# A Minibinder for an Rrf2 Family Transcriptional Regulator

A helical histidine, whose ring can both pack against side chains and form hydrogen bonds, distinguished the site examined here on an Rrf2 family transcriptional regulator from Pseudomonadota. All structures and binding effects were computed rather than measured.

Target sequence: MRLTTRTNLAMRTLMFCAVNPGRIVRKHEVAEACAASENHLAQVIHLLAQKGFLRTIRGRSGGLMLGRSPEQITVGQVFRDFESVLPFTECFAEGENTCPLVAACRLKCVISDALIAFYAELDRVTLADLVTGNGDLQTLLRVA

Starting minibinder, 65 residues: GYSQQELENILYDKLYALLREYGKSQEEIDRYVEIAEDYLDAGNEFESEADVDRYLEEFRRKYLQ

In silico complex, binder last:
């Protein structure tokens, strides 16, 4: 299973903001730190703001900052909002399951239980847990 | 040569330029960019900037004509 590029960039952006607390950060600083296209990052930032994970501030003095405290953002929340493309979602699409075996399919139940466990583990990890006491990460992402 | 991440960044920057050239709105750009993200998330890779340019020409012909 592979983490999507969009979700990975979203998590890196949130971690960048979390290691620079109380500071409005600039898009180009995040793009440089994450080795990412500014254009692609701008799209991810827009989605993060729509979901309430970031606040964006317009203008020359503007930028982005966390929309919630790092203790209130779980990895599971971010993954749910960004991972609509996980390979297992079509079997569990509400109202449009096209699998011909759905009525007798034990595989669906097994995968459902695995997905529940996957998100349950991610819900136990906050953004704060990823960055607090992580000196190597803080060195890599800290803005001078 | 370019790393795979550098080639992916080149793809995104060129794709945005192409979509703006075709007059796409920001909402449309988001949907088209998702196609490229899905392509890369499927494990496809580029070996050169020429490969990126070839992908973008095929993209233009398939989705933007």
């Amino acid at each position: 299973m592979r983490l999507t590029t969009r979700t990975n960039l979203a998590m890196r952006t949130l971690m960048f903001c979390a290691v620079n607390p109380g500071r409005i950060v600039r898009k180009h600083e995040v793009a440089e730190a994450c080795a990412a296209s500014e254009n692609h990052l701008a799209q991810v930032i827009h989605l993060l703001a729509q979901k309430g994970f970031l606040r964006t501030i317009r203008g020359r003095s503007g930028g982005l900052m966390l929309g919630r405290s790092p203790e209130q953002i779980t990895v599971g929340q971010v993954f749910r909002d960004f991972e609509s493309v996980l390979p297992f979602t079509e079997c569990f699409a509400e109202g449009e399951n096209t699998c011909p075996l759905v009525a007798a399919c034990r595989l669906k139940c097994v995968i459902s239980d695995a997905l529940i466990a996957f998100y349950a583990e991610l819900d136990r990890v906050t953004l704060a847990d990823l960055v607090t006491g992580n000196g190597d990460l803080q060195t890599l992402l800290r803005v001078a | 040569g370019y790393s795979q991440q550098e080639l992916e960044n080149i793809l995104y920057d060129k794709l945005y330029a192409l979509l703006r050239e075709y007059g796409k709105s920001q909402e449309e750009i988001d949907r088209y960019v998702e196609i490229a993200e899905d392509y890369l998330d499927a494990g496809n890779e580029f070996e050169s900037e020429a490969d990126v340019d070839r992908y973008l020409e095929e993209f233009r012909r398939k989705y933007l004509q």

The binder's first helix met the target's Ala35 to Ser37 loop, Asn39 and the histidine, His40. Its second helix reached target Thr4 to Arg6, His40 and Gln43. Each design introduced one mutation into the template, meaning the best sequence so far, and was judged against it.

## The target loop and the interface margins

Asn9Glu altered a first-helix residue that hydrogen-bonded to the backbone of target Ala35 and Ser37 and rested against Ala36 and Ser37. In prediction, the mutation appeared to hurt binding severely, and it was discarded. The binder could no longer be placed reliably. Glutamate is longer, charged and unable to donate hydrogen bonds as an amide does, which probably suited the loop backbone poorly.

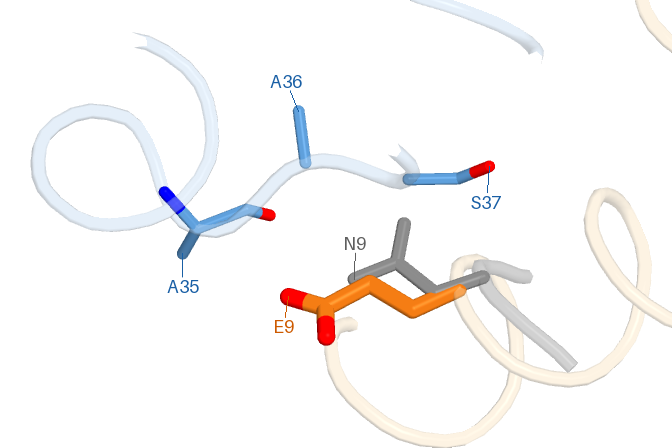
Asn9Glu beside target Ala35, Ala36 and Ser37, with the old side chain gray, the new one orange and target residues blue. Here and below, any dashes link polar atoms that lie close in one sampled model; a bond that most other predictions lack is treated as absent in the text.

Gln5Trp, a turn earlier on that helix, replaced a glutamine that only grazed target Ala35. The variant was modelled as a compromised binder and was not retained. Its position on the target was uncertain, so a clash between the bulky indole and the loop remained a conjecture.

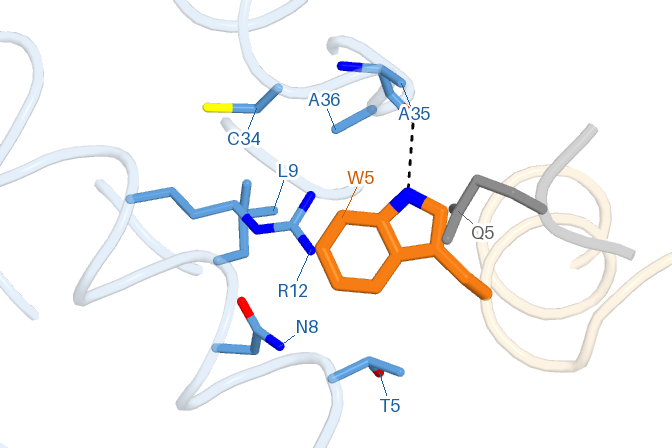
Gln5Trp with target residues including Thr5, Arg12, Cys34 and Ala35.

Leu40Tyr changed a second-helix residue that had no consistent contact with the target. The calculation pointed to a probable loss of affinity, leaving the starting sequence as the template. No dependable bound arrangement emerged, and the contacts offered no explanation, although a large aromatic ring may have been hard to accommodate.

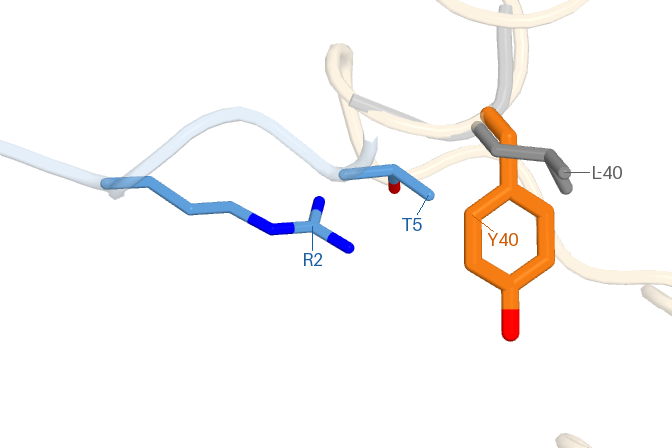
Leu40Tyr near target Arg2 and Thr5.

## The histidine and the binder helices around it

Val33Phe enlarged a second-helix side chain that lay against target Gln43. Predicted affinity seemed higher, and this design became the template. The phenylalanine touched both Gln43 and His40, while binder Asp30 gained a hydrogen bond to target His46. The ring plausibly spanned neighbouring turns of the target helix, covering surface beyond the reach of valine.

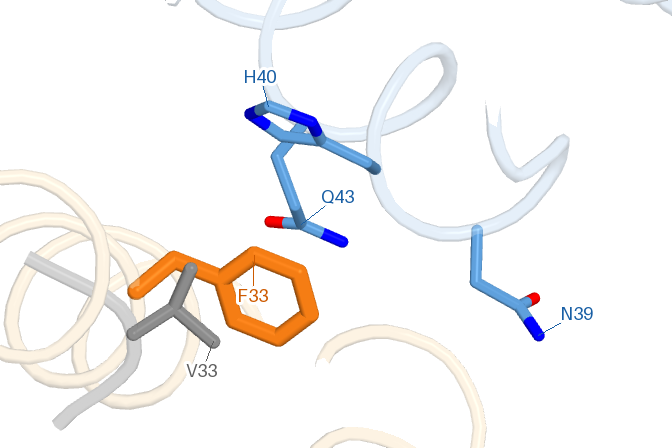
Val33Phe with target Asn39, His40 and Gln43.

Arg20Lys exchanged one basic residue for another at a first-helix position lacking any persistent target contact. The mutation appeared neutral for computed binding and was not adopted. Lysine likewise found no lasting partner, as expected of a conservative change outside the interface.

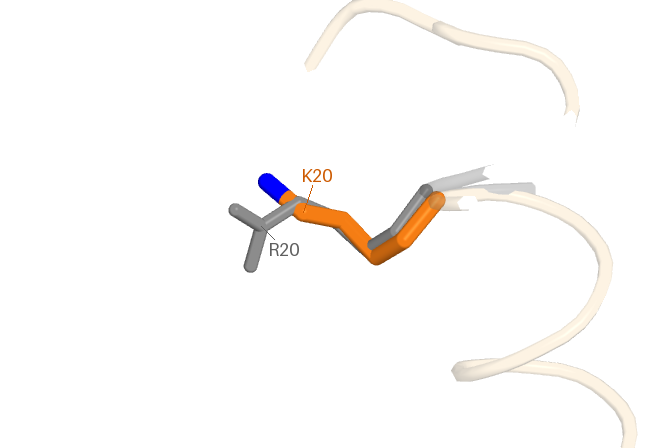
Arg20Lys, with no target residue near enough to be drawn.

Phe33Met put a flexible chain in place of the ring that lay across target His40 and Gln43. This variant behaved as a weaker binder in the model, so phenylalanine stayed. Methionine kept only the Gln43 contact, and binder Ile29 lost its own packing against that residue. Since neither valine nor methionine engaged His40, a broad aromatic face was probably what made the difference.

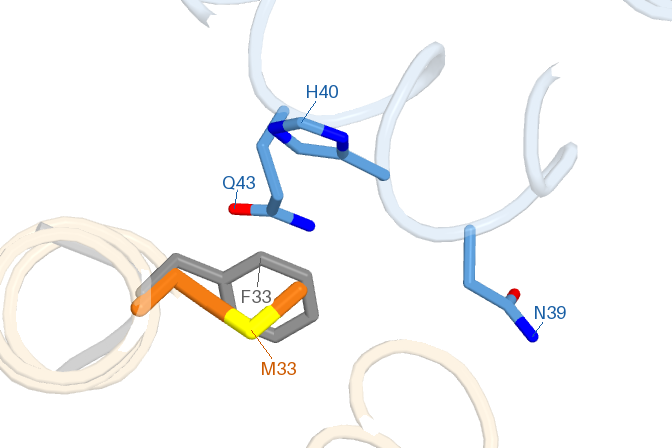
Phe33Met with target Asn39, His40 and Gln43.

Tyr12Met also exchanged a ring for methionine, here at a first-helix position that leaned on target His40. The prediction read as a probable gain in affinity, and the mutation joined Phe33 in the template. Methionine preserved the His40 contact, although the hydrogen bond from binder Asp30 to target His46 disappeared. These contacts did not explain the gain; perhaps a pliable nonpolar chain fitted more easily beside the histidine.

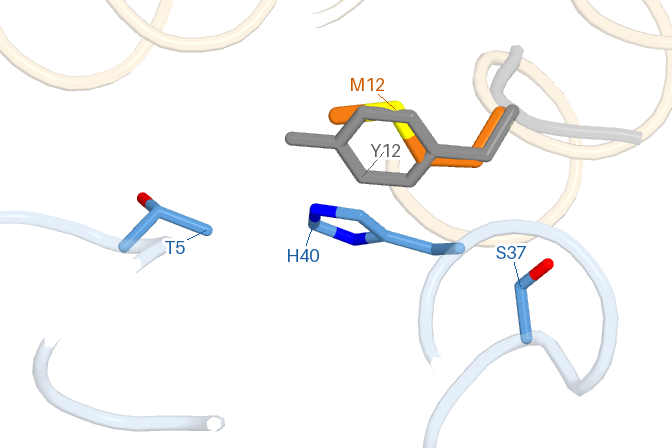
Tyr12Met with target Thr5, Ser37 and His40.

Leu40Ile shifted the branch point of a binder side chain that, in this template, just brushed target Arg2 and Thr5. Modelled affinity seemed to stay about where it was, and leucine was kept. Isoleucine made only glancing contact with Thr5. This marginal position apparently accepted an aliphatic residue of equal size more readily than it had tyrosine.

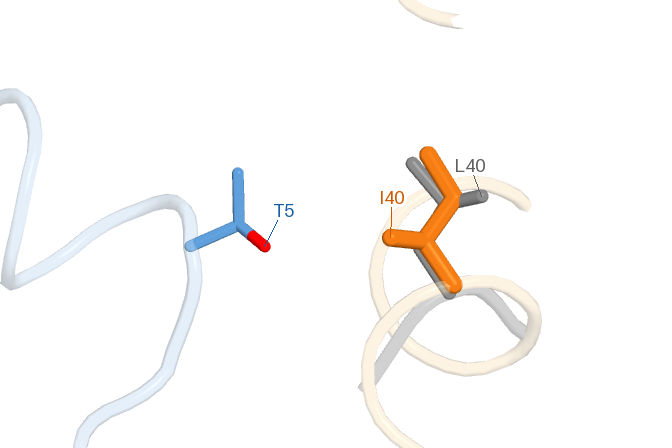
Leu40Ile beside target Thr5.

## The acidic positions of the binder

Asp30Ile removed a charge from the second helix, where the aspartate now packed against target Leu47 and hydrogen-bonded through its backbone to target Arg6. The mutation appeared to help predicted binding and was carried forward with Met12 and Phe33. Isoleucine retained both interactions and added packing against target His46. A branched hydrocarbon was presumably a better neighbour for leucine than a carboxylate, which is costly to withdraw from water.

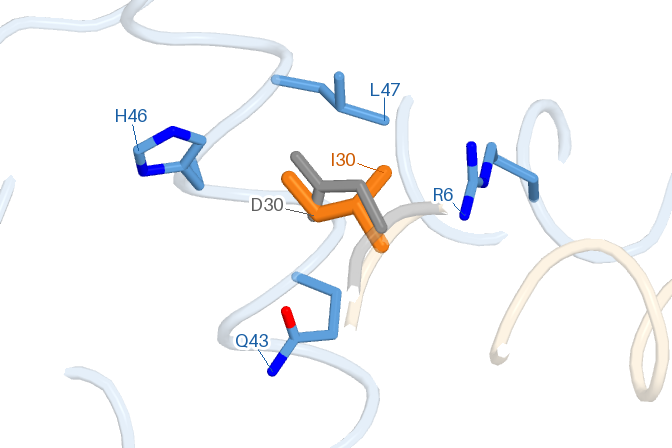
Asp30Ile among target Arg6, Gln43, His46 and Leu47.

Asp13Asn neutralized a first-helix residue that hydrogen-bonded to target Ser37 and Asn39. The variant was computed to be a poorer binder and was set aside. Asparagine bonded to the same partners, so the contacts alone did not account for the decline. A charged carboxylate may simply have accepted stronger hydrogen bonds than the amide.

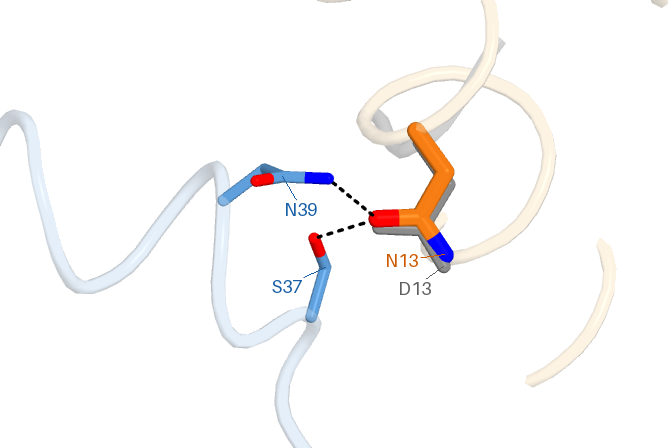
Asp13Asn with target Ser37 and Asn39.

Glu37His replaced a second-helix glutamate that formed a salt bridge with target Arg6, hydrogen-bonded to target His40 and packed against both. The calculation indicated a large loss of affinity, and the template was unchanged. Histidine kept the packing and the His40 bond, but the salt bridge vanished, as did the bond from the backbone of binder Ile30 to Arg6. The negative charge had probably both attracted the arginine and held it in position.

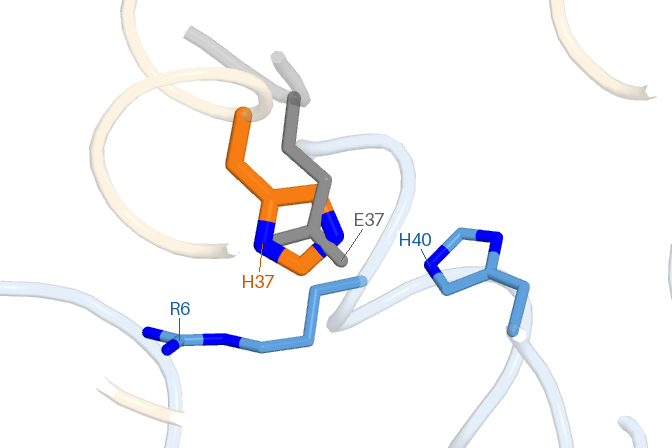
Glu37His with target Arg6 and His40.

Glu34Met removed another acid one turn away, this one in only faint contact with target Arg6. It seemed to leave predicted affinity essentially unaltered and was not taken up. Methionine touched the arginine just as lightly. Lying near a positive residue was apparently not enough to make an acid important.

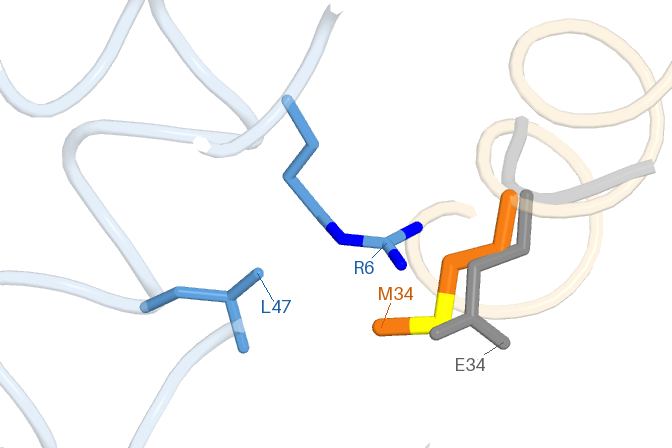
Glu34Met near target Arg6 and Leu47.

Glu37Phe substituted a nonpolar ring for the glutamate linking target Arg6 and His40. In the model it appeared to damage binding greatly, and glutamate was retained. No trustworthy placement of the binder was obtained. Phenylalanine could supply neither the salt bridge nor the hydrogen bond, and together with the histidine design this suggested that packing could not replace charge here.

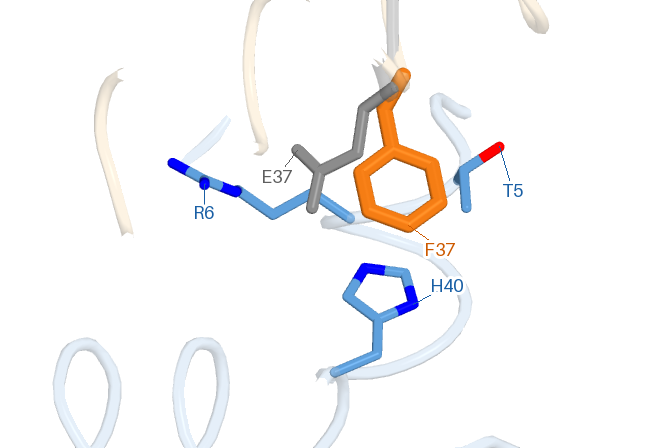
Glu37Phe laid onto the earlier design's pose, with target Thr5, Arg6 and His40.

## From target Gln43 to the loop

Gln26His changed a residue early in the second helix that hydrogen-bonded to target Gln43 and lay against target His46. The variant behaved as a far weaker binder in prediction and was dropped. The new histidine only skimmed Gln43 and kept neither interaction. Its rigid ring probably could not reproduce the reach and orientation of the glutamine amide.

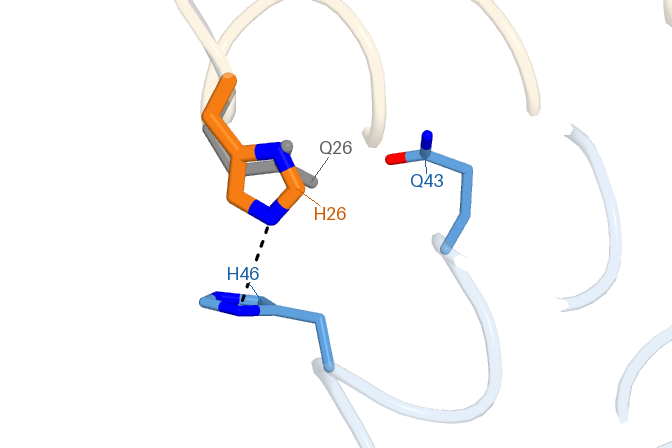
Gln26His with target Gln43 and His46.

Ile29Lys placed a charge where a second-helix isoleucine had packed against target Gln43. The computed result suggested no real difference in affinity, so isoleucine remained. Lysine scarcely reached Gln43, implying that this packing contributed little, perhaps because binder Gln26 and Phe33 already engaged the same residue.

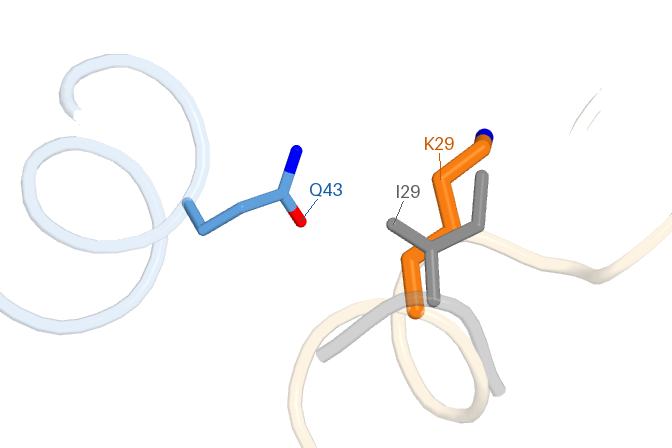
Ile29Lys beside target Gln43.

Met12Asn introduced a short polar side chain where the binder's methionine rested on target His40. Predicted affinity seemed much lower, and the mutation was rejected. The binder adopted a different pose, with Asn12 lightly touching target Ile24 and Ile57. Tyrosine and methionine had both offered His40 a sizeable packing surface, and its removal may have destabilized the original arrangement.

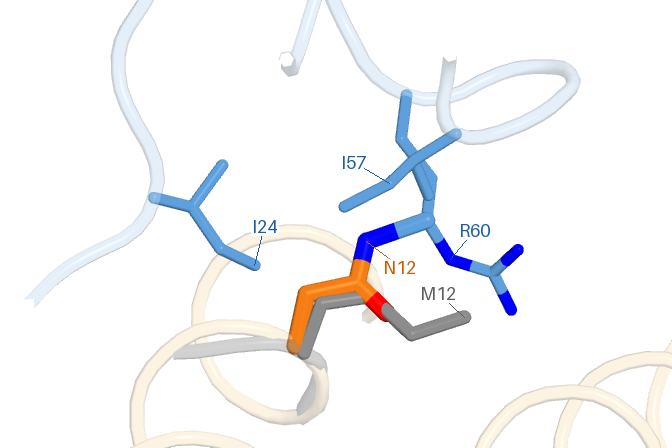
Met12Asn with the old binder laid onto the new pose, near target Ile24, Ile57 and Arg60.

Asn9His replaced the binder amide that bonded to the backbone of target Ala35 and Ser37 and sat against Ala36 and Ser37. It appeared to hurt modelled binding and was not kept. Histidine retained only the packing against Ser37. As glutamate had also fared poorly, the loop probably favored the particular length and hydrogen-bonding geometry of asparagine.

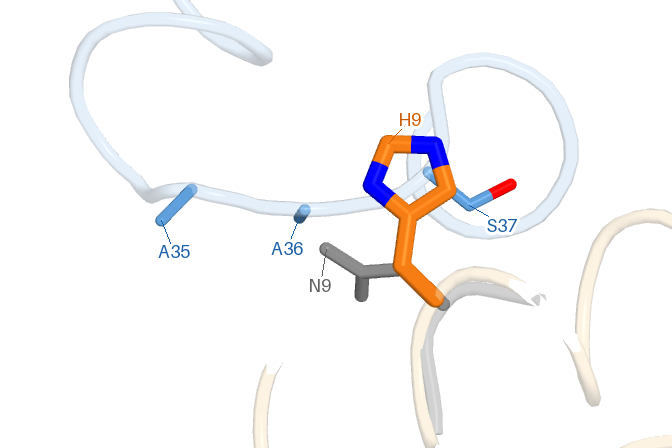
Asn9His with target Ala35, Ala36 and Ser37.

## The interface as a whole

The best design combined Tyr12Met, Asp30Ile and Val33Phe. It was predicted to bind far better than the starting sequence, and its interface was modelled with confidence.

Final sequence: GYSQQELENILMDKLYALLREYGKSQEEIIRYFEIAEDYLDAGNEFESEADVDRYLEEFRRKYLQ

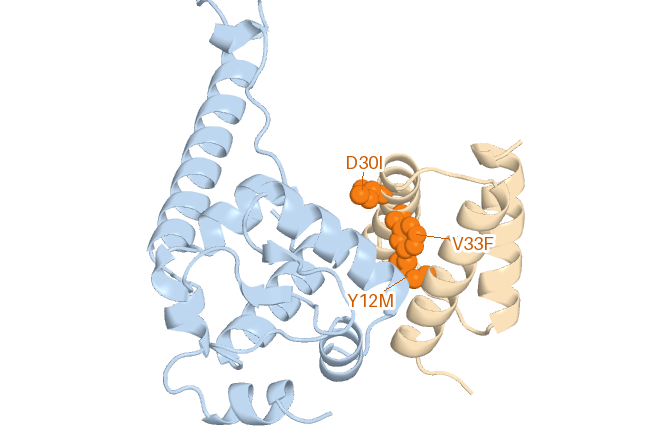
The final complex, with the target pale blue, the binder pale orange and side chains that differ from the start as orange spheres.

The predictions favored nonpolar packing along the target helix from His40 to Leu47. On the binder, this meant a flexible methionine at position 12 against His40, an aromatic ring at 33 across His40 and Gln43, and a branched hydrocarbon at 30 against His46 and Leu47.

Around that packing they favored closely matched polar residues on the binder: Asn9 for the target loop backbone, Asp13 for Ser37 and Asn39, Gln26 for Gln43, and Glu37 for Arg6 and His40. Binder Tyr16 also contacted target Asn39, Glu27 bonded to His46 and Gln50, and Asp41 engaged Thr4 and Thr5, but these positions were never varied. Binder positions 20, 29 and 34 each tolerated the one substitution tried, and 40 tolerated isoleucine.

The changes to avoid, by these predictions, were above all a ring in place of the acid at 37, a short polar residue at 12, histidine at 26 and glutamate at 9. Smaller but clear penalties followed histidine at 9, a neutral amide at 13, methionine at 33, and bulky aromatics at the marginal positions 5 and 40.